The starting design is an 88-residue minibinder modelled against a KipI-family sensor histidine kinase inhibitor from Dermacoccaceae.

Target: MILRPYADRGLLVDLPSRAGRRALLQALDGRADLEVVAGEHSVLVLAPPGRRATVAEELRALDLTRPVAADGAREHTIAVTYDGADLAVVAAVWGCSPEAVADRHASISWTVEFLGFTPGFGYLVTDQELPQMPRRDSPRTRIPAGSVALAAHYCGIYPQATPGGWQLIGHTDATLFDPGADDPALLHPGDTVRFSPSWP

Starting design: SFTYSFFASDLSDLDLSDFTFSGLDLSDFGPDFTLDPFFSDSTERDEDGRPTGDAFVFNEDGEQEAEVTLTIEEIEELHFLLALRFRR

Predicted complex (target, then binder):
Amino acid sequence: MILRPYADRGLLVDLPSRAGRRALLQALDGRADLEVVAGEHSVLVLAPPGRRATVAEELRALDLTRPVAADGAREHTIAVTYDGADLAVVAAVWGCSPEAVADRHASISWTVEFLGFTPGFGYLVTDQELPQMPRRDSPRTRIPAGSVALAAHYCGIYPQATPGGWQLIGHTDATLFDPGADDPALLHPGDTVRFSPSWP
Amino acid sequence: SFTYSFFASDLSDLDLSDFTFSGLDLSDFGPDFTLDPFFSDSTERDEDGRPTGDAFVFNEDGEQEAEVTLTIEEIEELHFLLALRFRR
């Protein structure tokens, strides 16, 4: 664990593994006095005014080499229609048919690594070895909400309509973010997601 | 739009003077620009051998305005900025 000061109240926490970052996020989950934000490679911790040195000592005292049980992590089954316009591109990259892409994608238990980009967008990962997925050469001007997409080693579901260049494999009617709910994001770090094919 | 209000969040209680994201001024693209989901590329490196990634920046009509190569630090700061705006 490497700690670097950031702004007047922040600590940037560099960890050598994704498992270490998840363990840190879980260890800090009950700290209402801290603002804790995950990035792809590090974690930002904002301490209360005057508390940065004390918080740094607390972080250094954590043993993140021992797995913490993912208590409260949920398992999601998300219905997907595999009608994405980029299925053929994904099939070519994976070296299989579009139907085999759907079957393989649905057979994976995806893990929410972190949330980012827009509210409710989860960066989903798998331990399965998949070819790196290039983005589209020409991004779309509008991707509908609920679009299921792949890029690099990630799967993601667009919570809202946005432009973008991830490869679209399907869509879901699931709500990824509801600002009126007590817990607005459907997905949380450490949750698992399995996609189930649905019929039109 | 939900995406556009995302960058209007008030961060006034956070001193951002150490923010390394000085190479991309998001306000230069107007108040209604958006980003594609971004990440570091496992194969792309900067001059120091550190991972880099691209952010695709779009205008209000959904047309790509820019493609900006970000360092790992800039990627992390952008993730942090976006997440902090949701909490405030």

The binder's helix lies across a target sheet, with binder Phe80 against target Leu12, Val37 and Leu44, and binder Glu76 hydrogen-bonded to the target's Glu40–Ser42 loop. A binder loop sets Pro37 among target aromatics, while binder Phe56 and Phe58 rest on target Pro139. All structures and effects of replacements described here are computed predictions, not measurements.

## Design 1: D36N+A83S+F86Y

Binder Asp36 forms a salt bridge with target Arg135, Ala83 contacts target Val37, and Phe86 lies against target Thr118 and Pro119. Predicted binding is essentially unchanged, and the starting design remains the parent sequence. Asn36 loses the salt bridge, while Ser83 keeps Val37 and Tyr86 keeps Pro119. The bridge may be dispensable, or its loss offset.

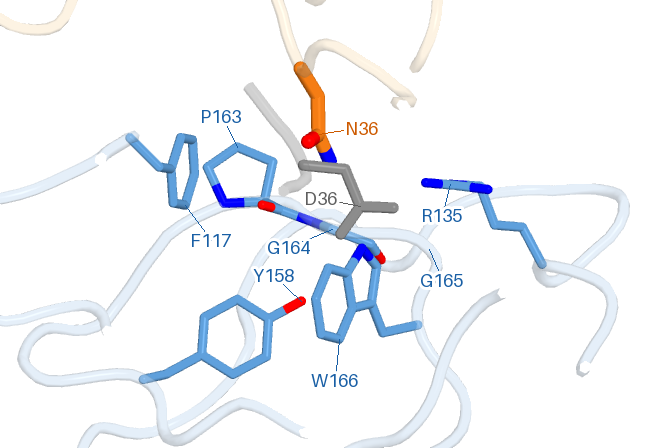
D36N near target Arg135 and Gly165, with the old side chain gray, the new one orange and target residues blue. These views use one predicted model apiece and draw its polar contacts as dashes; the discussion ignores those that don't recur across predictions.

## Design 2: I72T+E76D+F86A

Binder Ile72 touches target His41, Glu76 bonds to the target's Glu40–Ser42 backbone and Ser42 side chain, and Phe86 covers target Thr118 and Pro119. The modelled interface deteriorates sharply, and the design is dropped. No reliable pose emerges. Every replacement shortens a contacting side chain, so the losses may add up.

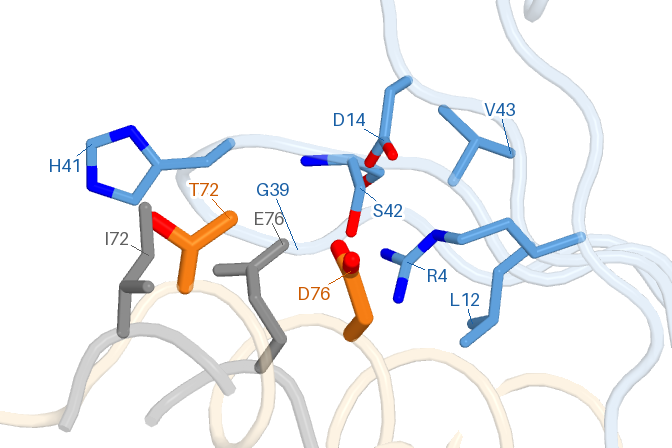
E76D and I72T beside target Gly39, His41 and Ser42.

## Design 3: D13E+F58V

Binder Asp13 grazes target Arg9, and Phe58 rests on target Pro139, Pro163 and Gly164. Predicted affinity decreases steeply, so the parent sequence stays. The binder's placement becomes uncertain. Valine probably cannot span the prolines as a flat ring does, although D13E may contribute.

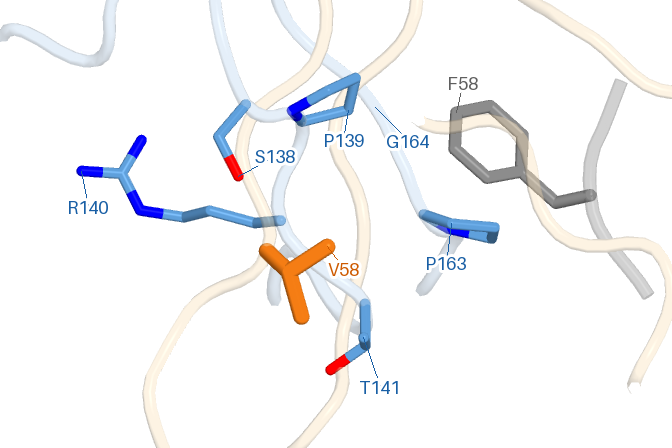
F58V with target Pro139, Pro163 and Gly164.

## Design 4: F86K+R87K

Binder Phe86 meets target Thr118 and Pro119, while Arg87 hydrogen-bonds to the backbone of target Val36. The pair is predicted to weaken binding greatly and is discarded. Without a dependable pose the cause is unclear, but lysine may replace arginine's hydrogen bonding poorly, or bring unwelcome charge to position 86.

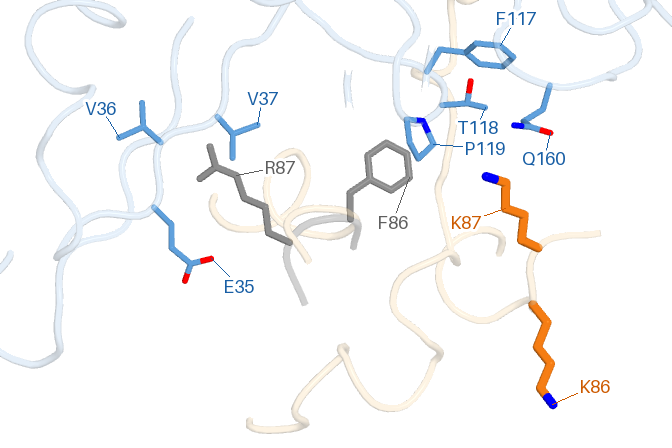
R87K and F86K near target Val36, Thr118 and Pro119.

## Design 5: F19M+L35I+S40R

Binder Phe19 contacts target Tyr6, Leu35 brushes target Phe117, and Ser40 hydrogen-bonds to target Glu40 and His41. The modelled interaction gets stronger, and this becomes the parent sequence. Neither Met19 nor Arg40 holds a steady contact, and Ile35 remains peripheral. The pose shifts, bringing binder Leu11 against target Ala7 and Leu46, so the gain may be indirect.

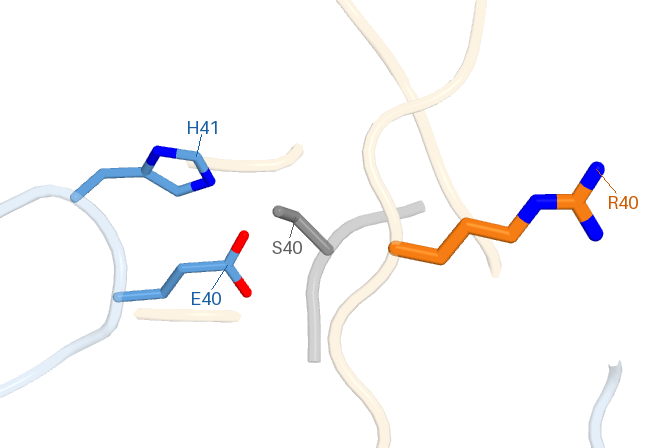
S40R beside target Glu40 and His41.

## Design 6: D41F+E65D

Neither binder Asp41 nor Glu65 touches the target consistently. Predicted binding is severely reduced, and both replacements are rejected. The complex cannot be modelled with confidence, and the contacts offer no explanation. The binder's own conformation may be disturbed.

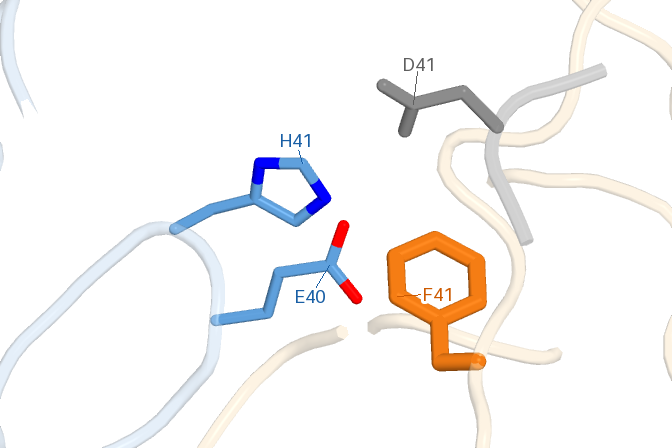
D41F near target Glu40 and His41.

## Design 7: F38T+F39W

In the parent sequence, binder Phe38 lies against target Arg135, Ala151 and Ala152, and Phe39 against target Glu40 and Tyr123. Predicted affinity decreases, so neither replacement is kept. Thr38 retains only Arg135 and Trp39 only Glu40, while binder Pro37 loses target Phe117. One smaller and one bulkier side chain seem to unsettle the loop's fit.

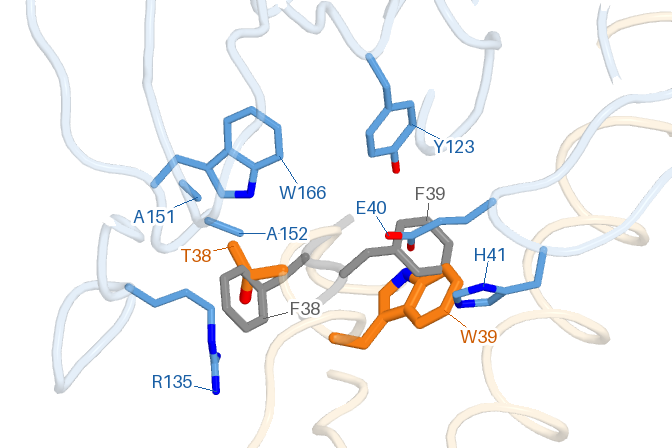
F38T and F39W with target Glu40, Tyr123, Arg135 and Ala151.

## Design 8: R40S+F56W

Binder Arg40 has no stable partner, and Phe56 now contacts only target Arg135. The modelled interface improves, and both replacements enter the parent sequence. The restored Ser40 just reaches target Ala152, while Trp56 spans target Arg135, Pro139 and Gly165. The broader indole ring plausibly covers this surface better, though its effect is not separated from the reversion.

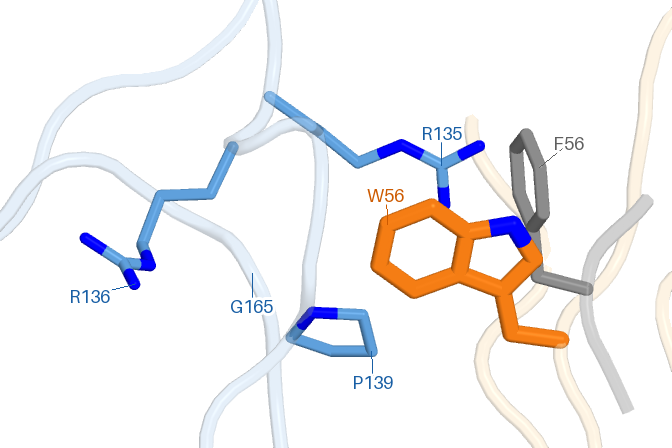
F56W with target Arg135, Pro139 and Gly165.

## Design 9: F58M+G62S

Binder Phe58 sits on target Pro139, Pro163 and Gly164, and Gly62 skims target Arg140, Thr141 and Pro163. The modelled interaction gets much weaker, leaving the parent sequence in place. No trustworthy pose results. As in design 3, the ring at position 58 is gone, but serine could also strain a loop that relies on glycine's flexibility.

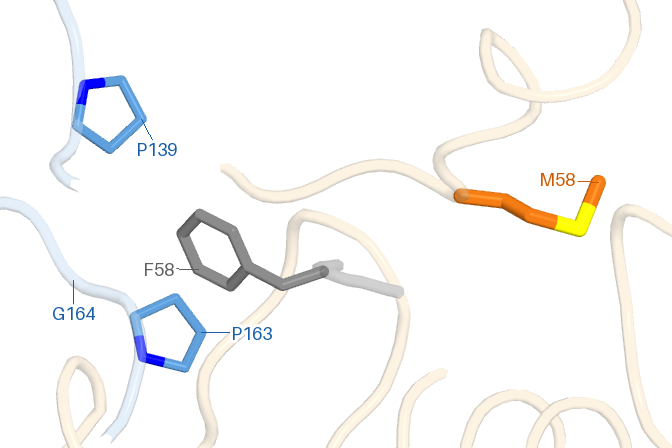
F58M with target Pro139, Pro163 and Gly164.

## Design 10: E76D+L84I

Binder Glu76 bonds to the target's Glu40–Ser42 loop, and Leu84 nestles against target Glu35, Val37, Leu44 and Leu46. Predicted affinity decreases markedly, and the design is set aside. Its binding mode is unresolved. Aspartate has less reach, and β-branched isoleucine may suit both the helix and the sheet opposite less well.

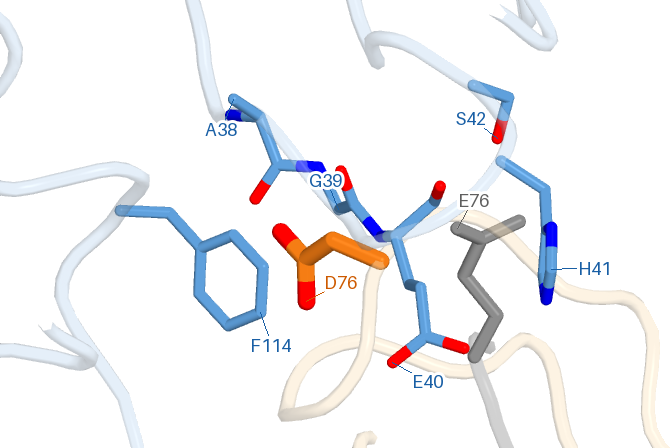
E76D beside target Gly39, Glu40, His41 and Ser42.

## Design 11: F80L+A83G

Binder Phe80 covers target Leu12, Val37, Gly39, Val43 and Leu44, while Ala83 lightly touches target Val37 and Leu115. Predicted binding is greatly reduced, and the parent sequence stands. Leu80 keeps Val37 and Leu44 and gains target Ala38, but loses the rest; Gly83 still grazes Val37. Leucine probably underfills this hydrophobic patch, and glycine may loosen the helix.

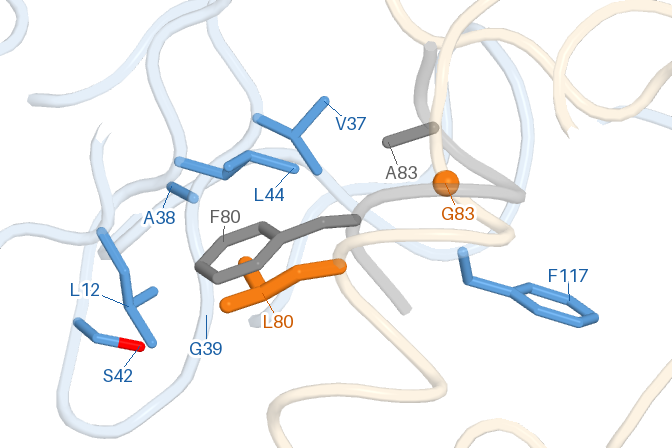
F80L and A83G with target Leu12, Val37, Gly39 and Leu44.

## Design 12: M19F+F86N

Binder Met19 now contacts target Tyr6 and Ala7, and Phe86 lies along target Phe117, Thr118 and Pro119. These replacements are predicted to strengthen binding and join the parent sequence. The restored Phe19 meets Tyr6, while Asn86 keeps Thr118 and hydrogen-bonds to the Phe117 backbone. A small amide may suit this backbone edge, although the reversion and a rearrangement around binder Ser9–Leu11 could share the credit.

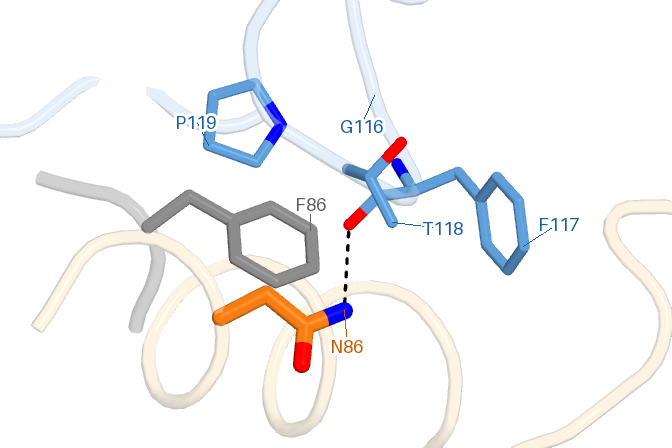
F86N with target Phe117, Thr118 and Pro119.

## Design 13: F2H+E76D

Binder Phe2 brushes target Arg4, and Glu76 lies against target Gly39 and His41 while bonding to that loop. The modelled interaction gets weaker, so the pair is not retained. His2 has no lasting contact, and Asp76 preserves the hydrogen bonds but loses the packing against His41. Glutamate's extra methylene may therefore improve the fit. The milder decline suggests that the accompanying replacements contributed in designs 2 and 10.

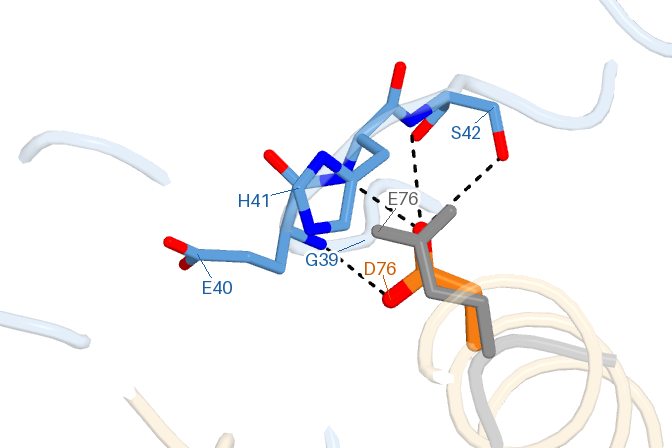
E76D with target Gly39, Glu40, His41 and Ser42.

## Design 14: P37I+A83G

Binder Pro37 sits among target Phe117, Phe121, Tyr158 and Trp166, its backbone bonded to target Tyr123 and Trp166. Ala83 grazes target Val37 and Phe117. The modelled interface deteriorates badly, and the design is rejected. No convincing pose remains. Proline probably both fits the aromatic pocket and shapes the loop, but A83G again confounds the comparison.

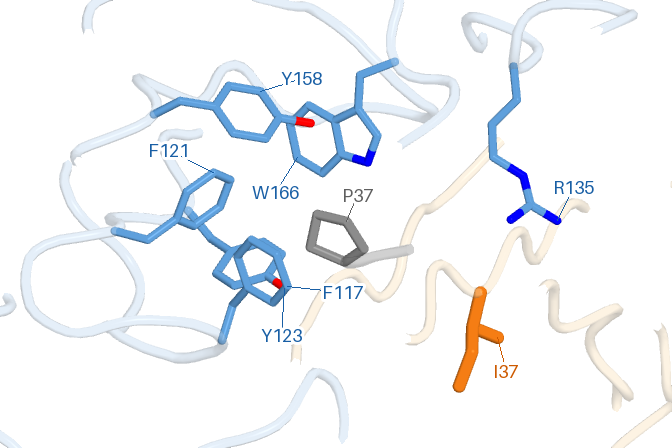
P37I among target Phe117, Phe121, Tyr158 and Trp166.

## Design 15: G62D+F80M

Binder Gly62 lies at the edge of target Arg140, Thr141 and Pro163, while Phe80 covers target Leu12 and the sheet around Val37 and Leu44. Predicted affinity decreases drastically, and the parent sequence is kept. The binder cannot be placed reliably. Flexible methionine may be a poor substitute for a broad ring, and aspartate may distort the glycine-containing loop.

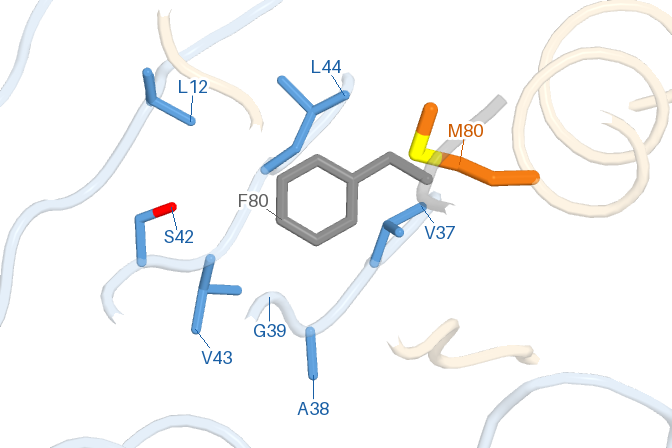
F80M with target Leu12, Val37 and Leu44.

## What the target favors

The best sequence is design 12, which differs from the start by L35I+F56W+F86N. Its predicted binding is greatly improved, and its interface is modelled with confidence.

Final design: SFTYSFFASDLSDLDLSDFTFSGLDLSDFGPDFTIDPFFSDSTERDEDGRPTGDAWVFNEDGEQEAEVTLTIEEIEELHFLLALRNRR

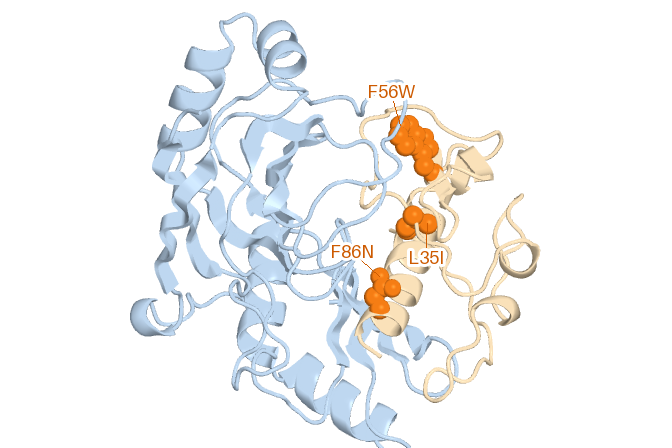
The final complex, with the target pale blue, the binder pale orange and side chains that differ from the start as orange spheres.

On the binder's helix, the predictions favor Phe80 and Leu84 over the target's hydrophobic sheet, full-length Glu76 at the target's Glu40–Ser42 loop, and Asn86 and Arg87 bonding to the backbones of target Phe117 and Val36. Elsewhere they favor binder Pro37 in the aromatic pocket, Phe38 and Phe39 beside it, and broad rings, Trp56 and Phe58, against target Pro139.

They disfavor non-aromatic replacements at binder positions 58 and 80, shortening Glu76, replacing Pro37 or Gly62, and glycine at position 83. Because replacements were always made together, these preferences remain inferences, best supported where several designs agree.